Side-chain changes in a nanobody against an Anaerococcus DNA-packaging protein

The starting design is a 123-residue nanobody (VHH) that finds no reliable position on its target, a DNA-packaging protein from Anaerococcus, or possibly one domain of it. All structures and effects described here are computed predictions, untested by experiment.

Target sequence: MKNAEKIDSLTTLVKQREGILNSVQDEYIKAIVEGVIKELEKQHGISVNLDDMDIFMLIVDMASFRYSNRDSIEGFPKHLEYRLRNFYINKSNDIEGE

Starting nanobody: QVQLQESGGGLVQAGGSLRVSCAASGRTSSIEATAWFRQAPGKEREFLAAMTLYELFVYGDSVRGRFTISRDYAKNSVDLQLDGLRPEDTAVYYCAAYVPLGRRSSYGTEKYWGQGTQVTVSS

In silico complex, binder last:
């Protein structure tokens, strides 16, 4: 499966998790997904392999969070920095107890 | 909690086919994705394919075109059809379930494993 198709799959899964039934926000959500991938690579030094299902689901988690917090009045949200740090620390999900 | 049980493994000749099944029990409505992996002796566990609750399919590059993931609604299982088998496909095949910690999984996703089913391909 090509990376473009996997980005579309990620976008669709975010929409479904958030209960979005139409395509009005597709380009916006896709941009969030692509932004998450870029931040994982640039800010966390994680080589993103979209055939790695653990990374695939991490991207969905992060993108869904960013979508849910899209109405923040701050510039770059500090909450996202916390979540990214937590995801980076917790990418081995065997450690997390809740 | 989610419990997974694989079945359908066995011994098959090269070029043959098998179907492995992943049956889930417990809080199965919480499963967002089911995936198949395999692990050959002395190797790391390798991703093969996944199917999400939402009609999305993801395939690993090494098995593209030979393996097909599907849901069997009569058995309530996620199956992996293994075609064109080669001796190097010999491995324990595992299923895993991805379960969000909350409604939107903002705080993470848990992964549950089955016990595995052995597939052995003779030359």
């Amino acid at each position: 499966m090509k990376n473009a198709e996997k980005i579309d799959s990620l976008t669709t899964l975010v929409k479904q998790r958030e209960g979005i039934l139409n395509s009005v926000q597709d380009e916006y959500i896709k941009a969030i997904v692509e932004g998450v991938i870029k931040e994982l690579e640039k800010q966390h030094g994680i080589s993103v392999n979209l055939d790695d299902m653990d990374i695939f689901m991490l991207i969905v988690d992060m993108a869904s969070f960013r979508y849910s917090n899209r109405d923040s009045i701050e510039g770059f949200p500090k909450h996202l920095e916390y979540r990214l740090r937590n995801f980076y620390i917790n990418k081995s999900n065997d450690i997390e107890g809740e | 909690q989610v419990q997974l049980q694989e079945s359908g493994g066995g011994l098959v000749q090269a070029g043959g086919s098998l179907r492995v099944s992943c049956a889930a029990s417990g809080r199965t409505s919480s499963i967002e994705a089911t995936a198949w992996f395999r692990q050959a002796p002395g190797k790391e566990r390798e991703f093969l394919a996944a199917m999400t609750l939402y009609e999305l399919f993801v395939y690993g590059d090494s098995v593209r075109g030979r393996f097909t993931i599907s849901r069997d609604y009569a058995k309530n299982s996620v199956d992996l059809q293994l075609d064109g088998l080669r001796p190097e496909d010999t491995a324990v095949y595992y299923c895993a379930a991805y379960v969000p910690l909350g409604r939107r999984s903002s705080y993470g996703t848990e992964k549950y494993w089955g016990q595995g089913t052995q597939v052995t391909v003779s030359s």

Residues are numbered sequentially along each chain, not by an antibody scheme. Each step changes the nanobody and is compared with the best design so far.

Step 1. With F57K+S105G, predicted affinity is higher, and both changes are kept. The nanobody now settles on the target, although CDR2 Lys57 only grazes target Ser9, and CDR3 Gly105 only grazes target Arg17 and Asp61. Such faint contacts explain little; glycine may let the loop adopt a more suitable shape.

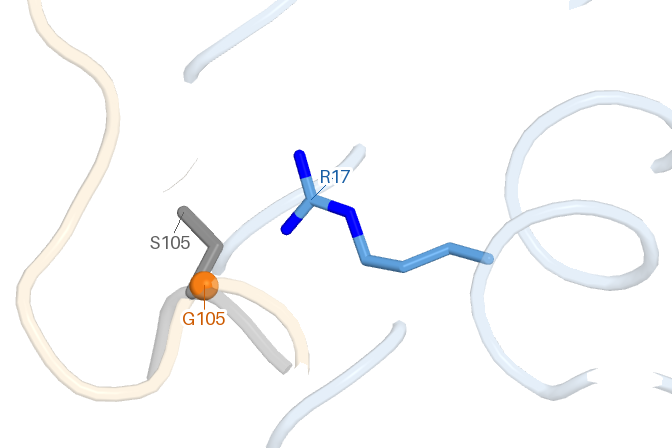
S105G near target Arg17, with the old binder laid onto the new pose; in close-ups the old side chain is gray, the new one orange and target residues blue. These views use one predicted model apiece and draw its polar contacts as dashes; the discussion ignores those that don't recur across predictions.

Step 2. V58I+P100I+R104P+S106D leaves computed binding about the same and is not kept. In CDR2, Ile58 rests against target Lys6 and Phe56, as valine does. The three changed CDR3 positions give up their contacts, including Arg104's salt bridge to target Glu18, while nanobody Tyr107 gains packing on target Phe65. That salt bridge therefore seems dispensable.

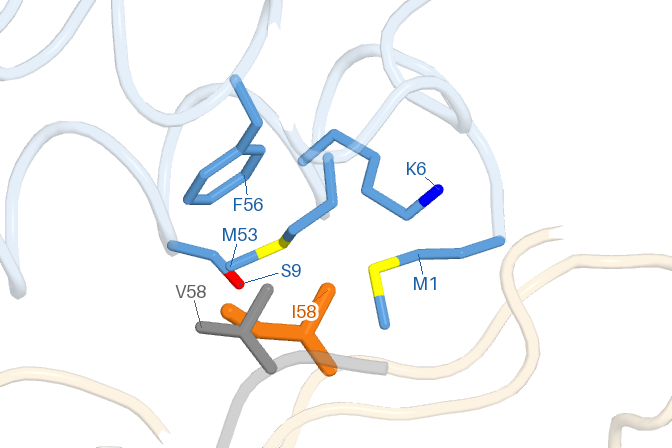
V58I among target Lys6, Ser9, Met53 and Phe56.

Step 3. Y54R+G108N has a large positive predicted effect and gives the new best design so far. CDR2 Arg54 lies against target Gln16, much like the tyrosine. In CDR3, Gly108 only brushes the target, whereas Asn108 packs against target His79 and hydrogen-bonds to Arg83. Nanobody Gly105 and Thr109 also gain contacts, with target Asn69 and Met57 respectively. A small amide filling a polar gap is a plausible cause, though the pair is not separated.

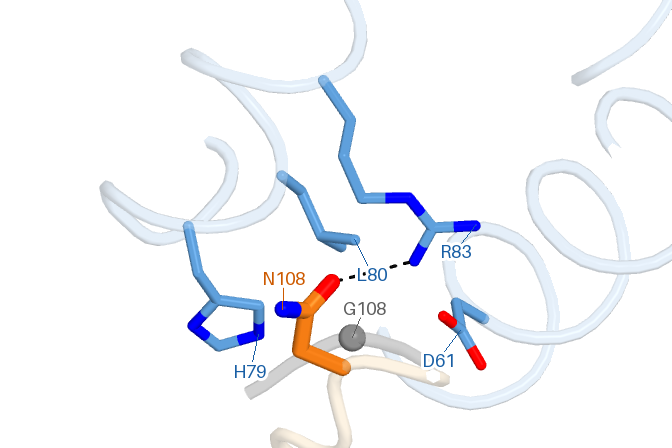
G108N beside target Asp61, His79, Leu80 and Arg83.

Step 4. Computed binding goes down sharply with Y98L+N108H, which is discarded. In CDR3, Leu98 still meets target Met53 and Met57 but lacks the tyrosine hydroxyl that bonds to target Asp54. His108 stays against target His79 but loses the bond to Arg83. Packing alone apparently cannot replace these polar links.

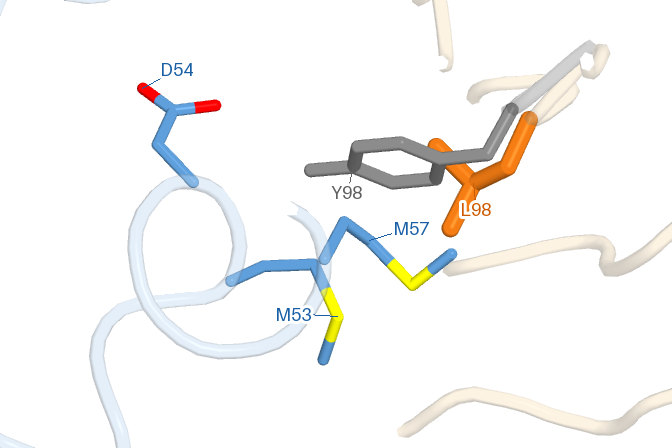
Y98L with target Met53, Asp54 and Met57.

Step 5. The variant V58T+P100Y+Y107D+N108A is predicted to bind much more weakly and is dropped. The pose shifts: polar Thr58 leaves target Lys6 and Phe56, Asp107 leaves target Arg17, and Ala108 cannot hydrogen-bond to target Arg83. Tyr100 now lies against Arg17, but CDR2 loses its hold on target Gln16. No single change can be blamed.

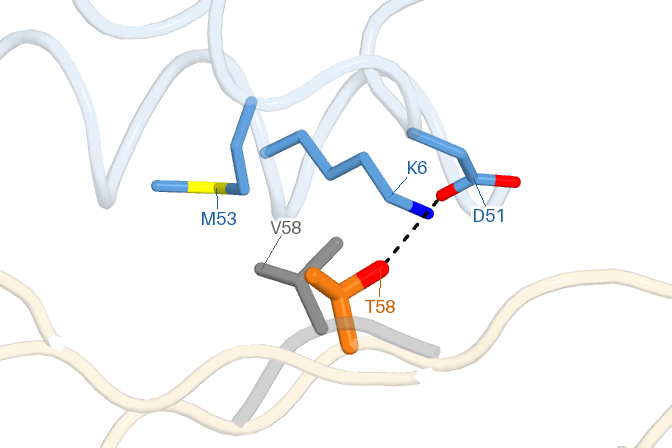
V58T near target Lys6, Asp51 and Met53, with the old binder laid onto the new pose.

Step 6. For K57P+K111R the predicted effect is positive, and both changes carry forward. Pro57 makes no lasting contact, where lysine made only a faint one. CDR3 Arg111 retains the salt bridge to target Asp54, and CDR1 Glu32 gains packing on target Arg17. Proline may stiffen CDR2, or arginine's broad charged group may suit the aspartate better.

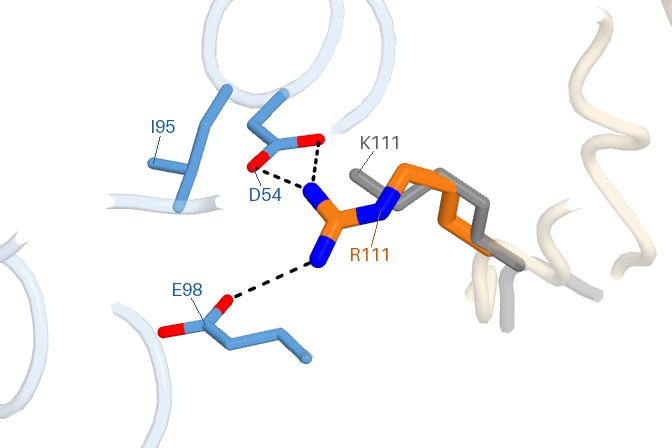
K111R with target Asp54, Ile95 and Glu98.

Step 7. Predicted affinity is far lower with T52S+Y107L, so the pair is set aside. CDR2 Ser52 keeps the hydrogen bond to target Gln16 but loses threonine's packing on Leu13, while Leu107 still lies against target Arg17. Nanobody Val58 and Tyr59 lose contacts with target Phe56 and Lys6, and nanobody Arg54 approaches the like charge of target Lys15. The cost may lie in this wider disturbance of CDR2.

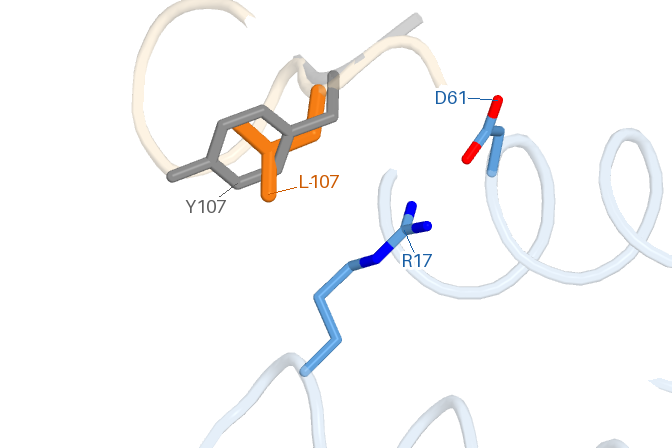
Y107L beside target Arg17 and Asp61.

Step 8. Y98V+R104P+S106Y+R111H has a strongly negative predicted effect and is not retained. No dependable pose remains. The changes remove the ring covering target Met53 and Met57 and the arginine paired with target Asp54. These are likelier causes than Pro104, which is tolerated in step 2, although bulky Tyr106 may contribute.

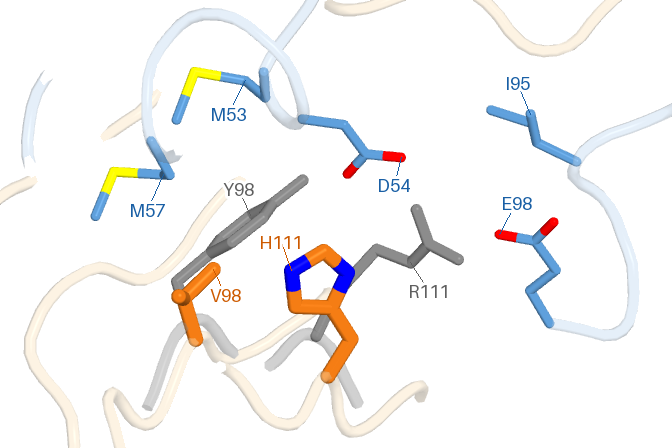
R111H and Y98V near target Met53, Asp54, Met57 and Glu98, with the variant laid onto the earlier design's pose.

Step 9. With S106A+T109A, computed binding goes down steeply, and the best design so far stands. The model can no longer place the nanobody reliably. Ser106 bonds to target His79 through its backbone, which alanine could also do. Thr109, however, hydrogen-bonds to target Arg17 and Asp61 and packs against Met57, so losing its side chain is the more probable cause.

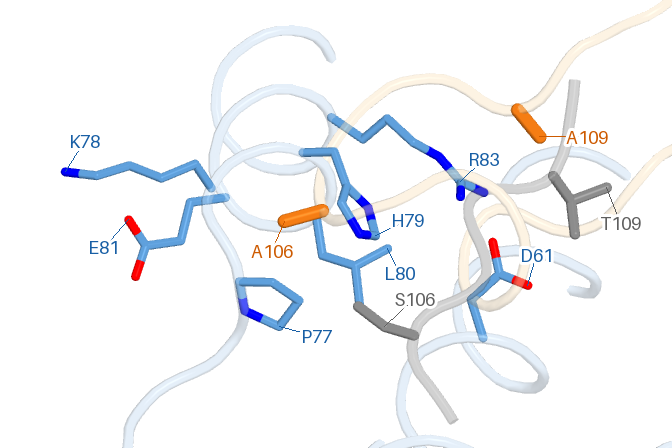
T109A and S106A near target Asp61, His79 and Arg83, with the variant laid onto the earlier design's pose.

Step 10. N108W+T109W is predicted to bind far more weakly and is rejected. Again the pose is uncertain. Two large rings replace the small polar groups that engage target Arg17, Asp61 and Arg83, probably both crowding the site and removing its hydrogen bonds.

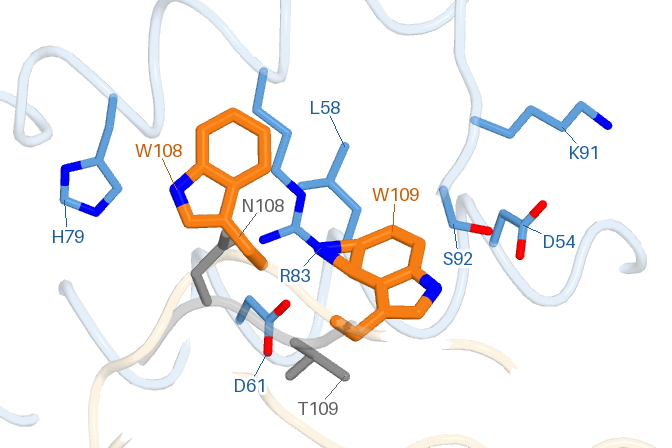
T109W and N108W with target Asp54, Asp61, His79 and Arg83.

Step 11. E32A+L56P+N108P+T109V gives much lower predicted affinity and goes no further. No convincing complex forms. Val109 has threonine's shape without its hydroxyl, Ala32 cannot pair with target Arg17, and prolines replace the side chains facing target Ser9, Thr12 and Arg83. The losses are too entangled to rank.

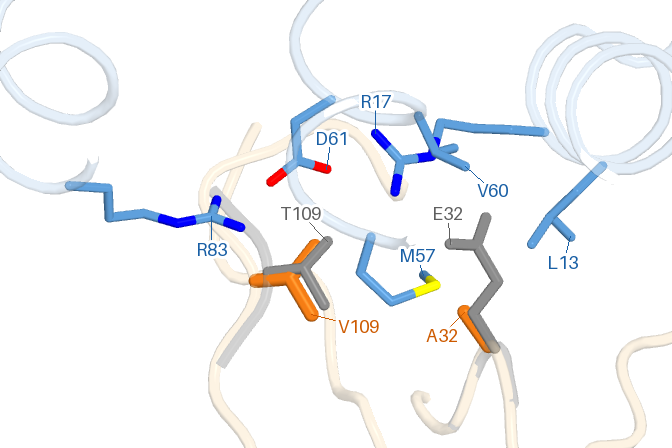
T109V and E32A near target Leu13, Arg17, Met57 and Asp61, with the variant laid onto the earlier design's pose.

Step 12. The predicted effect of Y98L+T109R is strongly negative, and neither change is kept. The nanobody has no settled position. Arg109 might pair with target Asp61, but it is long and would bring positive charge near target Arg17 and Arg83. Leu98 also features in the decline of step 4, so responsibility is unclear.

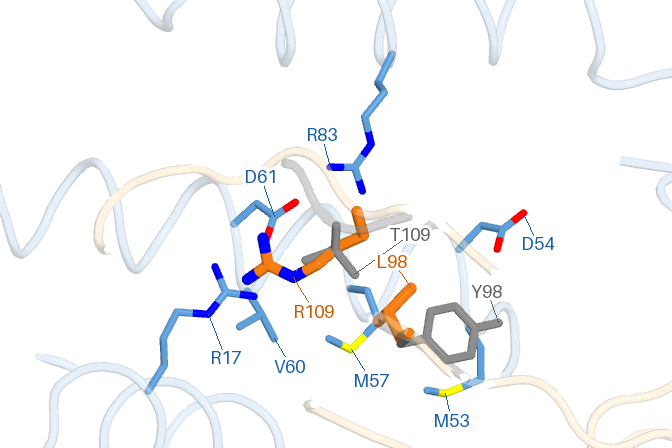
T109R and Y98L near target Arg17, Asp54, Met57, Asp61 and Arg83, with the variant laid onto the earlier design's pose.

Step 13. Computed binding goes up with T52S+L53S+V58I+S106D, which becomes the best design so far. Asp106 both hydrogen-bonds to and packs against target His79, where serine offers only a backbone bond. Ser52 keeps its bond to target Gln16, Ile58 stays on target Phe56, and position 53 remains out of contact. Three of these changes appear without benefit in steps 2 and 7, so their value may depend on context, or Ser53 may help indirectly.

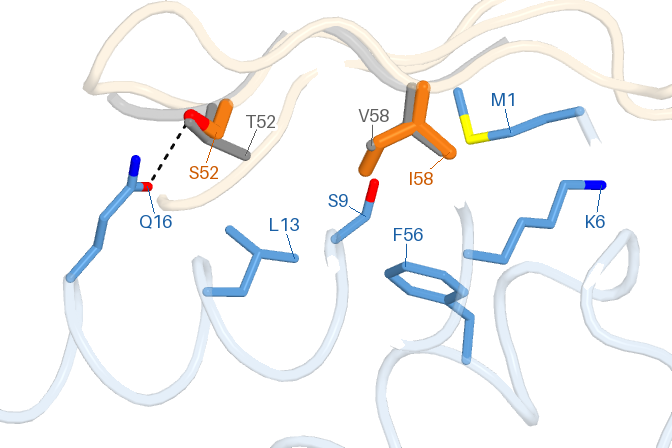
V58I and T52S with target Lys6, Leu13, Gln16 and Phe56.

Step 14. E32Q+N108Y is predicted to bind more weakly and is not adopted. Gln32 hydrogen-bonds to target Arg17 and the Leu13 backbone but gives up the salt bridge. Tyr108 packs against target His79 and Arg83 without asparagine's bond to the latter. Nanobody Tyr59 and Gly105 also lose backbone bonds, and the added packing seems not to compensate.

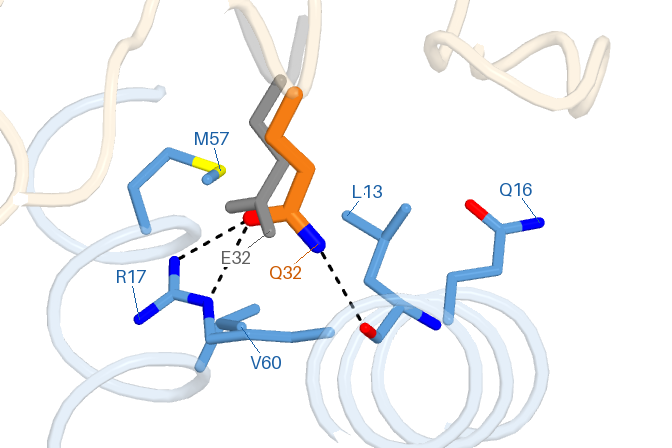
E32Q with target Leu13, Gln16 and Arg17.

Step 15. With L101I+Y107L, predicted affinity is essentially unchanged, and the best design so far remains. CDR3 position 101 makes no sustained contact with either side chain. Leu107 lies against target Arg17 as tyrosine does, suggesting that an aromatic ring is unnecessary here.

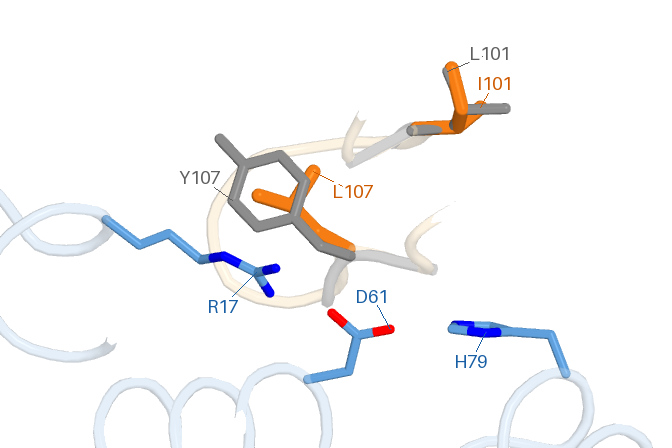
Y107L and L101I with target Arg17, Asp61 and His79.

Step 16. The predicted effect of E55D+Y107L is neutral, and the pair is not carried forward. CDR2 position 55 stays clear of the target, and Leu107 again meets target Arg17. Leucine is thus tolerated in this background; the large loss in step 7 cannot simply be assigned to it.

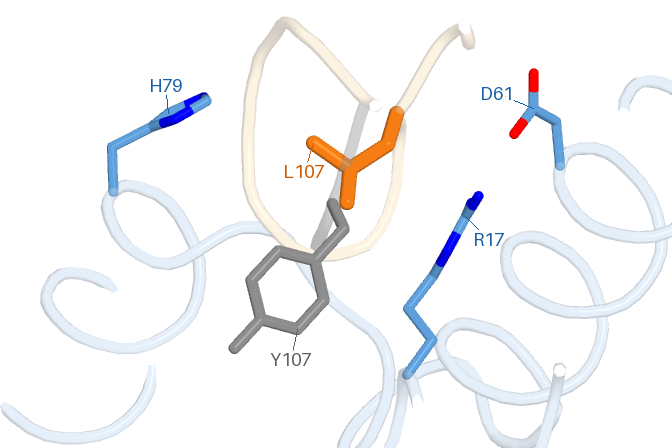
Y107L near target Arg17, Asp61 and His79.

Step 17. Computed binding goes down with L56Y+R104W, which is discarded. Tyr56 keeps leucine's packing on target Ser9 and Thr12 and adds a hydrogen bond to Ser9, while Trp104 loses a slight contact with target Glu18. In CDR3, Gly105, Tyr107 and Thr109 lose contacts with target Asn69, Arg17 and Met57 respectively. Gains around CDR2 appear to come at the expense of CDR3.

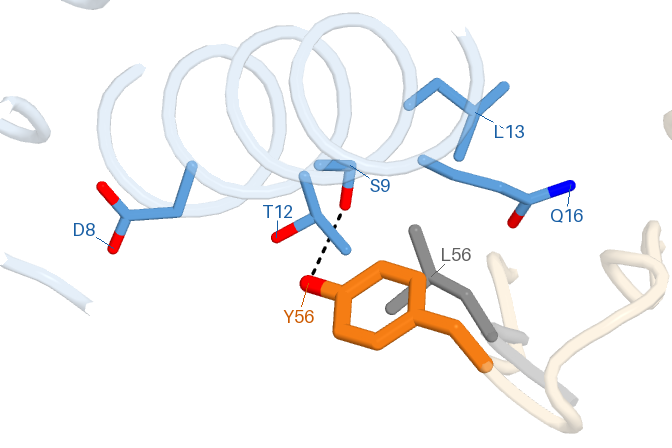
L56Y with target Ser9, Thr12, Leu13 and Gln16.

The best design overall is that of step 13. It carries T52S+L53S+Y54R+F57P+V58I+S105G+S106D+G108N+K111R, has a confidently modelled interface, and is predicted to bind far more tightly than the start.

Final nanobody: QVQLQESGGGLVQAGGSLRVSCAASGRTSSIEATAWFRQAPGKEREFLAAMSSRELPIYGDSVRGRFTISRDYAKNSVDLQLDGLRPEDTAVYYCAAYVPLGRRGDYNTERYWGQGTQVTVSS

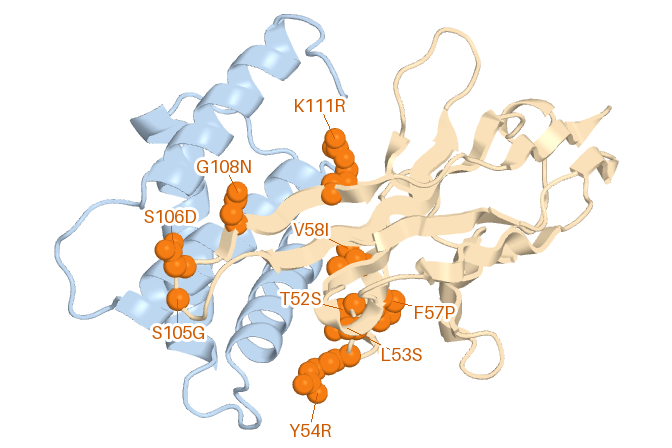
The whole final complex, with the target pale blue, the binder pale orange and side chains that differ from the start as orange spheres.

On this largely helical surface, the predictions favor small polar side chains at the centre of CDR3: Asn108 for target His79 and Arg83, and Thr109 for target Arg17, Asp61 and Met57. Every variant replacing either has lower predicted affinity, though always alongside other changes. They also favor Tyr98, whose ring covers target Met53 and Met57 while its hydroxyl reaches Asp54. Complementary charges surround this core, with nanobody Glu32 facing target Arg17 and nanobody Arg111 facing target Asp54 and Glu98.

In the favored design, CDR2 supplies a hydroxyl at 52 for target Gln16 and aliphatic side chains at 56, for target Ser9 and Thr12, and at 58, for target Phe56. CDR3 adds Gly105 and Asp106 for target Asn69 and His79, and tyrosine or leucine at 107 for target Arg17. Framework contacts, never varied, complete the site: nanobody Phe37 and Phe47 meet target Met53, and nanobody Asp61 and Arg64 pair with target Lys6 and Glu5. The predictions argue against bulky or purely nonpolar side chains at 108 and 109, against removing the tyrosine at 98, and against trading the central hydrogen bonds and salt bridges for extra packing.